Engineering an antibody Fv against a Paenibacillus carrier domain

The target was a carrier domain-containing protein from Paenibacillus, and the sequence used may represent a single domain of it.

Target sequence: MTNTSIDSIYNQVVHVIGKIVKKSPENIVDDHQLIEDLGLDSLLFLDLLAELEAKFGFELSIDDFDPEYFHSVHSTVAFVKDRVQA

Starting Fv: VH: EVQLVESGGGLVQPGGSLRLSCAASGFTLILYDIHWVRQAPGKGLEWVASIFAVLGVTSYADSVKGRFTISADTSKNTAYLQMNSLRAEDTAVYYCARLGHDRRYKGGYLDYWGQGTLVTVSS VL: DIQMTQSPSSLSASVGDRVTITCRASQSIDSRVAWYQQKPGKAPKLLIYSDSTLQSGVPSRFSGSRSGTDFTLTISSLQPEDFATYYCQQKNGFTLTFGQGTKVEIK

This is the structural model for those sequences.
């Protein structure tokens, strides 16, 4: 994830989310909730996680999951930023 | 190798409580929607509750909302159904089942079922 | 909110008959439907998912189809082991809805 900046991370995460939930990135806002606003379910979540891991080069252990990581677009971006910067 | 095993059923008085367990093996329980489905004697299947534990999501049928609580324990790979304020109409075989993953996001199906545990609510 | 109405509620048939069971959604749904077989004293068993895909190990005499809000399970040539109760099921978000069931009995 060599060229990744903070702004680039946000845009890349929103594009991944949009691909997974089948919405245009311009219709996705920071405070959208992935389940209630964007229609995430268990299969889409597994797809989302796989796409994020591949794009940003991290691996998340099931034992380290926190439901809040993927509550909203904002929390998802924050989670990815923490993993890329760590 | 995928298995779900229910336990905790039994005879209980109206107003009483029971906790059912759904022990999973062969897969990581919290990555799947786990459902409780019940069947009263001689009746059809009735959906009761679901949990998708990794995202902290629970859902309940109206007939049990406020009385039943679904939960999961990651370390034991087990889901639970806490049933309070039991009524005669809660008498049923209770199945736990796993939602299979549809490659298209528009649907879901219960690909593995336990054998069921009988709950009898009578005075 | 979405109701799944099965018809008929029961039917009698002979070995070799073609059997058709219909499940109707109360409104248009985008989700896919599953079909289950249940024999007395046993847990339900998945037959068909995603409207028309057979589960592994299910004989090819079973098929599923969709037309609008109507979903159909067909058994092309009924066998002795097919006498059972059949249920359709849809998923809406995190909730499921089952049809009332169709009992297939020997004539």

The site combined helix and loop residues and was largely hydrophobic, with the polar Ser42 lying beside Leu43, Phe45 and Leu46. Target residues carry no prefix here, while H: and L: mark the antibody's heavy and light chains, each numbered sequentially. All structures and binding changes described were predictions of a computational model, not experimental observations.

In the starting design, H:Thr28 and H:Ile30 of the first heavy-chain binding loop (CDR-H1) rested on Ile62, and H:Asp33 formed a hydrogen bond with Ser42. In CDR-H2, H:Phe52, H:Val54 and H:Leu55 gathered around Phe45 and also reached Ser42, Phe65 and Ile35, respectively. H:His101 of CDR-H3 lay against Leu43 and Leu46. Each mutant was made from, and compared with, the best design so far, called the current lead.

1. The first mutant changed H:Asp33, the hydrogen-bond partner of Ser42, to Glu. For binding to the target, the change was predicted to be beneficial. Glutamate kept the hydrogen bond and also packed against Ser42, so its extra methylene probably gave a closer fit while preserving the carboxylate. This mutant became the current lead.

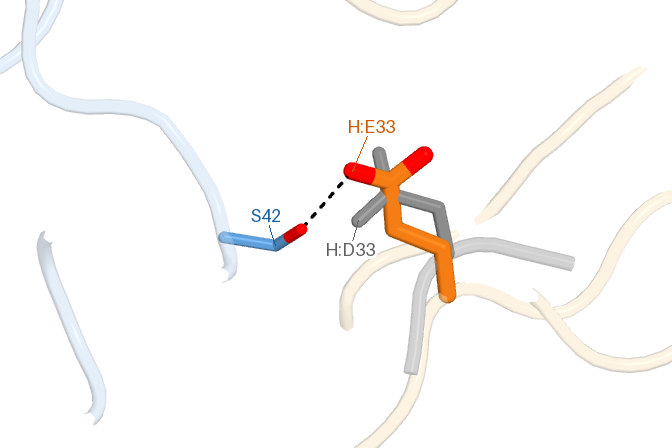
H:Asp33 to Glu beside Ser42, with the old side chain in gray, the new one in orange and the target residue in blue. The close-ups each come from a single predicted structure, whose polar contacts are dashed; some don't hold up in repeat predictions, and the text doesn't count them.

2. H:Phe52, which lay against Ser42 and Phe45, was changed to Leu. The takeaway was that predicted binding deteriorated. Leucine reached Ser42 but not Phe45, and H:Glu33 lost its hold on Ser42. New contacts from H:Leu55 to Leu40 and from H:Arg103 to Leu43 did not compensate. The aromatic ring probably filled the space beside Phe45 better than a smaller aliphatic group could.

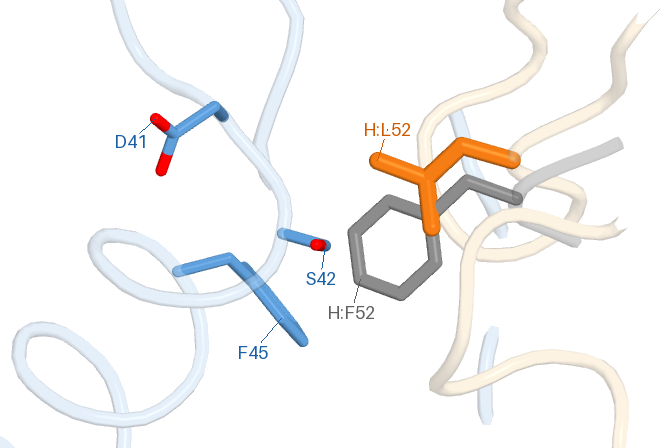
H:Phe52 to Leu, with Asp41, Ser42 and Phe45 of the target.

3. Here H:Ile34 to Met in CDR-H1 and L:Gly93 to Arg in CDR-L3 were examined together. Neither original residue made a lasting contact with the target. Modelled binding was diminished, and the pair was discarded. H:Met34 stayed clear of the target, while L:Arg93 formed a hydrogen bond to the backbone of Ile35. These contacts did not explain the loss, and neither change could be blamed alone.

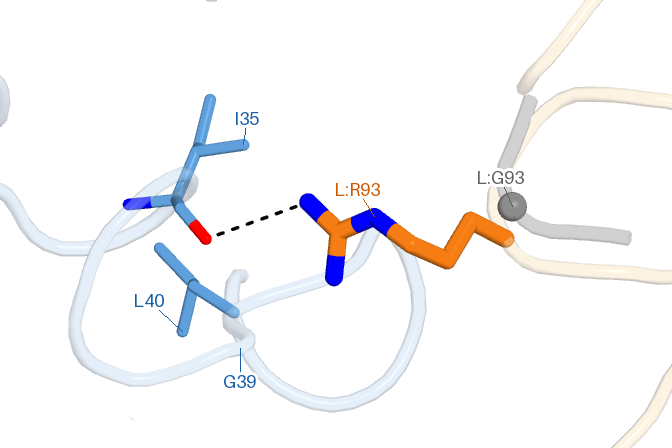
L:Gly93 to Arg near target residues Ile35, Gly39 and Leu40.

4. This mutant combined L:Gly93 to Arg with H:Gly100 to Glu in CDR-H3. Of the two glycines, only H:Gly100 met the target, brushing Leu43. Introduced into the current lead, the pair was a predicted setback for binding. H:Glu100 found no steady partner, and L:Arg93 merely grazed Ile35, Gly39 and Leu40. H:His101 gained a hydrogen bond to Ser42 and H:Arg103 met Leu43, but H:His101 left Leu46. That lost hydrophobic packing may have outweighed the gains.

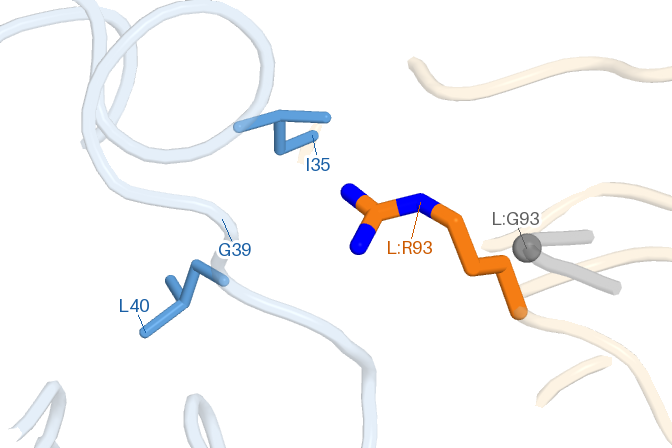
L:Gly93 to Arg in this mutant, with Ile35, Gly39 and Leu40 of the target.

5. Four changes came together: H:Thr28 to Asn, H:Phe52 to Glu, H:Gly56 to Phe and L:Phe94 to Gly. H:Thr28 had rested on Ile62, H:Phe52 on Ser42 and Phe45, and L:Phe94 of CDR-L3 on Asp41, while H:Gly56 of CDR-H2 had skimmed Pro67. The computed consequence for complex formation was a large loss. The antibody could not be placed reliably on the target, so its contacts were unknown. Removing two aromatic rings from the interface and putting a charge near Phe45 were plausible causes.

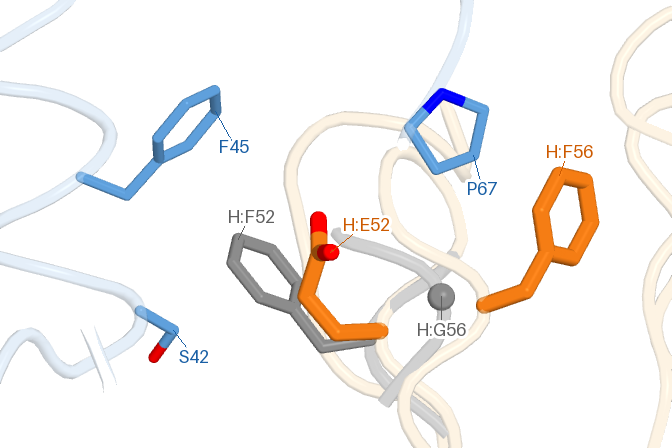
H:Phe52 to Glu and H:Gly56 to Phe, overlaid on the current lead's pose, with Ser42, Phe45 and Pro67.

6. H:Leu31 to Ile in CDR-H1 was combined with H:Asp102 to Ser, H:Tyr105 to Asp and H:Gly108 to Glu in CDR-H3. Only H:Leu31 had a steady partner, Ile62. For binding to the target, the set was predicted to be detrimental. H:Ile31 lay against Phe65 instead, H:Ser102 brushed Leu43, and the new acidic residues made no lasting contact. Added negative charge may have suited this acidic target poorly, although the contacts gave no clear explanation.

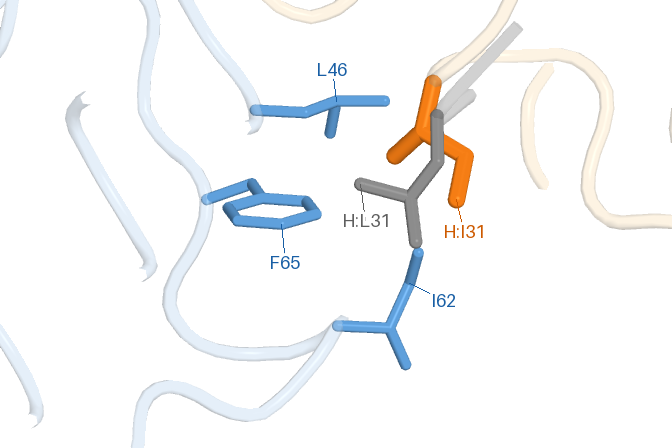
H:Leu31 to Ile among target residues Leu46, Ile62 and Phe65.

7. The next mutant carried H:Thr28 to Phe, H:Phe52 to His, H:Val54 to Met and L:Phe94 to Leu. H:Thr28 had contacted Ile62, H:Phe52 Ser42 and Phe45, H:Val54 Phe45 and Phe65, and L:Phe94 Asp41. The upshot was that predicted binding deteriorated sharply. The antibody adopted a different pose, with H:Phe28 against Ile35, Leu40, Asp41, Ser42 and Phe45. H:Met54 retained Phe65, but H:His52 and L:Leu94 were disengaged. One well-surrounded ring apparently could not replace the original arrangement.

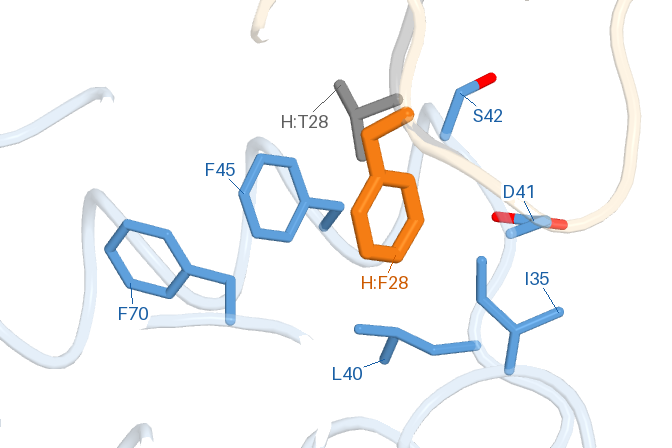
H:Thr28 to Phe, with the current lead overlaid on the mutant's pose, beside Ile35, Leu40, Asp41, Ser42, Phe45 and Phe70.

8. Here L:Thr53 to Ile and L:Phe94 to Trp were examined. L:Thr53, in CDR-L2, had no steady contact, whereas L:Phe94 leaned on Asp41. Modelled binding was enhanced, and both changes passed into the current lead. L:Trp94 kept Asp41 and extended to Ile35 and Ser42, while L:Ile53 remained out of contact. The broader indole ring was the likelier source of the gain, but this mutant did not separate the two changes.

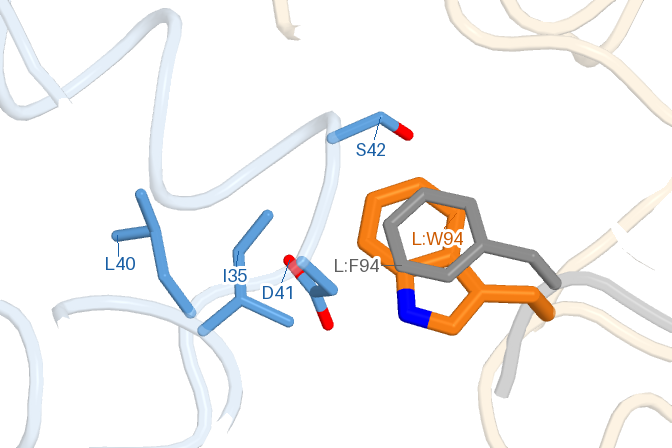
L:Phe94 to Trp, with Ile35, Leu40, Asp41 and Ser42 of the target.

9. This mutant combined H:Leu31 to Glu, H:Glu33 to Met, H:Val54 to Ile and H:Asp102 to Asn. H:Leu31 had touched Ile62, H:Glu33 had hydrogen-bonded to Ser42, and H:Val54 had met Phe45 and Phe65; H:Asp102 had no regular partner. Introduced into the current lead, the set was a severe setback for predicted binding. No dependable pose emerged. A charge placed near hydrophobic Ile62 and the removal of the carboxylate that bonded to Ser42 could both have contributed.

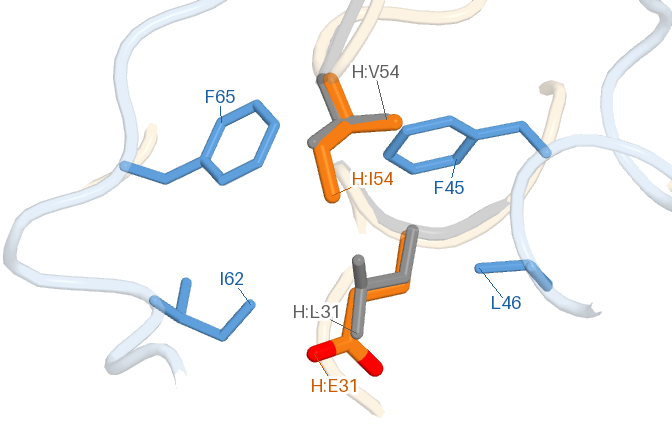
H:Val54 to Ile and H:Leu31 to Glu, overlaid on the current lead's pose, with Phe45, Leu46, Ile62 and Phe65.

10. The changes were H:Leu31 to Ile, H:Gly56 to Phe, H:Arg103 to Asn and L:Trp94 to Phe. Beforehand, H:Leu31 lay on Ile62, H:Gly56 grazed Pro67, H:Arg103 of CDR-H3 formed a salt bridge with Asp47, and L:Trp94 covered Ile35, Asp41 and Ser42. The computed effect on complex formation was a large loss. H:Phe56 settled against Pro67, but H:Ile31 only brushed Leu46, L:Phe94 missed Ser42, and H:Asn103 offered Asp47 a hydrogen bond without a complementary charge. Losing the ion pair along with some packing probably cost more than the Pro67 contact returned.

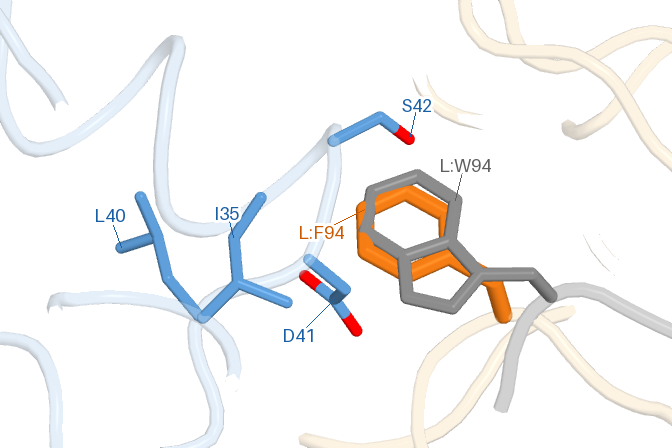
L:Trp94 to Phe beside target residues Ile35, Leu40, Asp41 and Ser42.

11. H:Leu29 to Phe in CDR-H1 and L:Ser31 to Asn in CDR-L1 were combined with H:Gly100 to Glu and L:Gly93 to Arg. None of the replaced residues had a steady target contact in the current lead. For binding to the target, the set was predicted to be beneficial, and all four changes were carried forward. Of the new residues, only L:Arg93 engaged the target, lying against Gly39 and hydrogen-bonding to the Leu40 backbone. Elsewhere, H:Ile30 gained Phe65, H:Leu31 gained Leu46 and H:Leu55 gained Phe70, although L:Trp94 lost Ile35. The same two glycine replacements had been unfavorable in mutant 4, so their effect may have depended on their surroundings, perhaps including the neighboring L:Trp94.

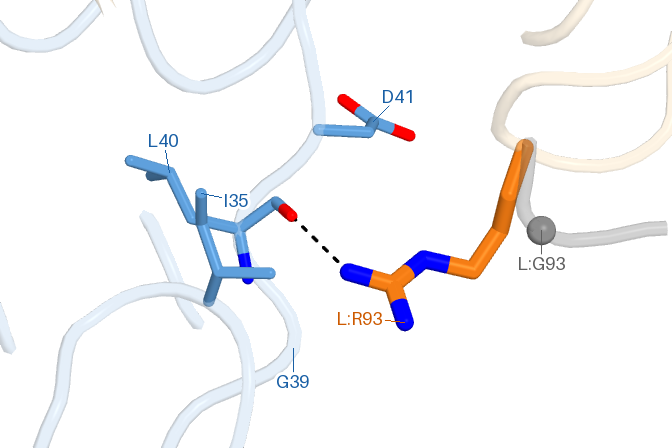
L:Gly93 to Arg, with Ile35, Gly39, Leu40 and Asp41 of the target.

12. H:Phe52, still seated against Ser42 and Phe45, was changed to Val. The takeaway was that predicted binding deteriorated greatly. Valine scarcely reached Ser42 and missed Phe45. H:Leu31 also lost Leu46 and H:Leu55 lost Phe70, though L:Arg93 gained a hydrogen bond to the Ile35 backbone. Together with mutant 2, this single change suggested that position 52 needed a large ring to span Ser42 and Phe45.

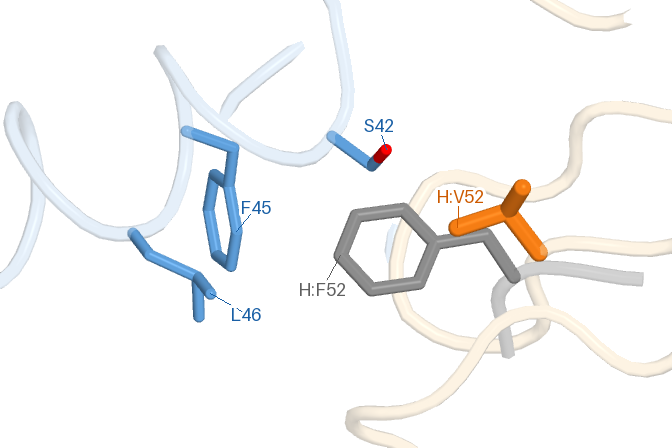
H:Phe52 to Val near target residues Ser42, Phe45 and Leu46.

13. Here H:Val54 to Leu was examined alone, at a position that rested on Phe45. Modelled binding was greatly diminished. Leucine touched both Phe45 and Phe65, H:Phe52 gained Leu46, and L:Trp94 gained Ile35 and a hydrogen bond to the Leu40 backbone. However, H:Ile30 lost Phe65, H:Leu31 lost Leu46, and L:Arg93 lost its own bond to Leu40. The longer side chain may have nudged the other loops out of place, so that more contact locally meant a poorer fit overall.

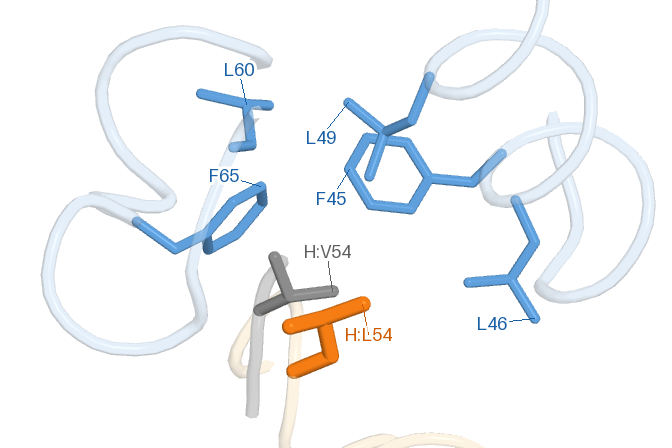
H:Val54 to Leu, with Phe45, Leu46, Leu49, Leu60 and Phe65 of the target.

14. H:Leu55 to Gly was paired with H:Arg103 to Ile. The leucine had nestled among Ile35, Phe45 and Phe70, and the arginine had lain along Leu43 while pairing with Asp47. Introduced into the current lead, these changes were a major setback for predicted binding. The complex could not be modelled with confidence. The mutant probably suffered from losing a hydrophobic anchor and a salt bridge at once, though their shares could not be separated.

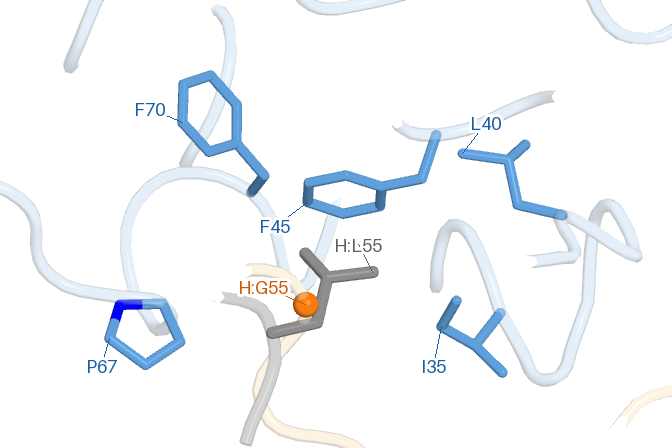
H:Leu55 to Gly among target residues Ile35, Leu40, Phe45, Pro67 and Phe70.

15. H:Leu31 to Thr was paired with H:Arg103 to Gly. H:Leu31 had contacted Leu46, and H:Arg103 had engaged Leu43 and Asp47. The computed consequence for complex formation was a large loss. H:Thr31 only skimmed Leu46 and Ile62, and H:Gly103 hardly met Leu43 and could form no salt bridge. H:Ile30 lost Phe65, and L:Arg93 moved its backbone hydrogen bond from Leu40 to Ile35. Both shorter residues probably left the target's helix less well covered.

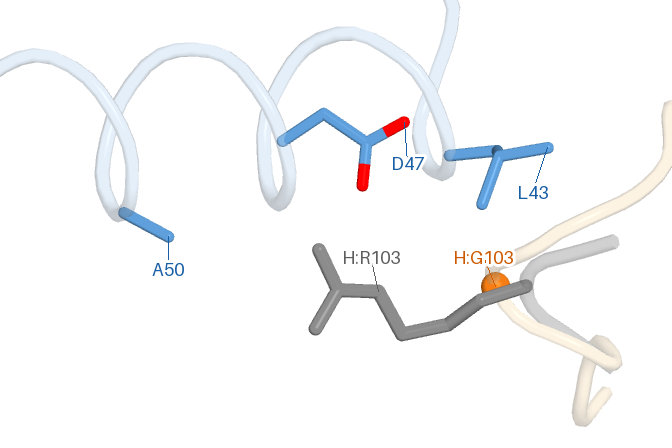
H:Arg103 to Gly, with Leu43, Asp47 and Ala50 of the target.

The best design overall was mutant 11, which had a confidently modelled interface and was predicted to bind far better than the starting Fv. It carried H:Leu29 to Phe, H:Asp33 to Glu, H:Gly100 to Glu, L:Ser31 to Asn, L:Thr53 to Ile, L:Gly93 to Arg and L:Phe94 to Trp.

Final Fv: VH: EVQLVESGGGLVQPGGSLRLSCAASGFTFILYEIHWVRQAPGKGLEWVASIFAVLGVTSYADSVKGRFTISADTSKNTAYLQMNSLRAEDTAVYYCARLEHDRRYKGGYLDYWGQGTLVTVSS VL: DIQMTQSPSSLSASVGDRVTITCRASQSIDNRVAWYQQKPGKAPKLLIYSDSILQSGVPSRFSGSRSGTDFTLTISSLQPEDFATYYCQQKNRWTLTFGQGTKVEIK

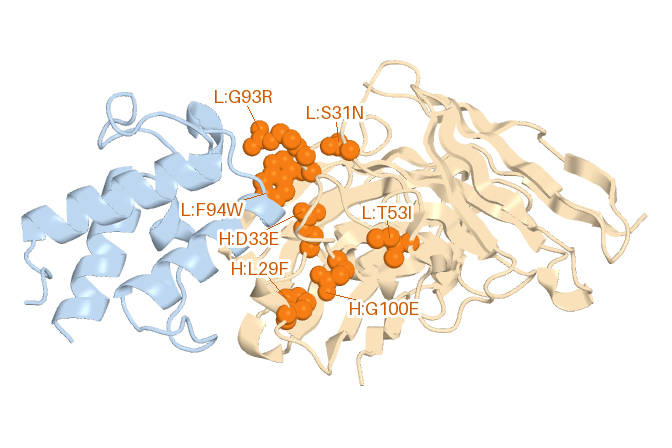
The whole final complex, with the target in pale blue, the antibody in pale orange and side chains that differ from the start as orange spheres.

Against this target, the predictions favored a closely fitted hydrophobic cluster around Phe45: phenylalanine at H:52, a compact valine at H:54, and a leucine at H:55 that also reached Ile35 and Phe70. H:Leu31 extended the cover to Leu46, while H:Ile30 and the framework residue H:Thr74 met Phe65. Around this cluster they favored glutamate at H:33 and histidine at H:101 as hydrogen-bond partners for Ser42, and arginine at H:103 to cross Leu43 and pair with Asp47. In the light chain, they favored a broad tryptophan at L:94 over Asp41 and Ser42, with arginine at L:93 bonding to the Leu40 backbone, though that arginine accompanied a gain only in the final combination.

The preferences at H:33, H:52 and H:54 rested on single changes, while the rest were inferred from combined changes or modelled contacts. The predictions argued most directly against a smaller aliphatic residue at H:52 or a longer one at H:54. More tentatively, they argued against removing the positive charge at H:103, stripping the side chain from H:55, or placing acidic residues against the target's hydrophobic patch.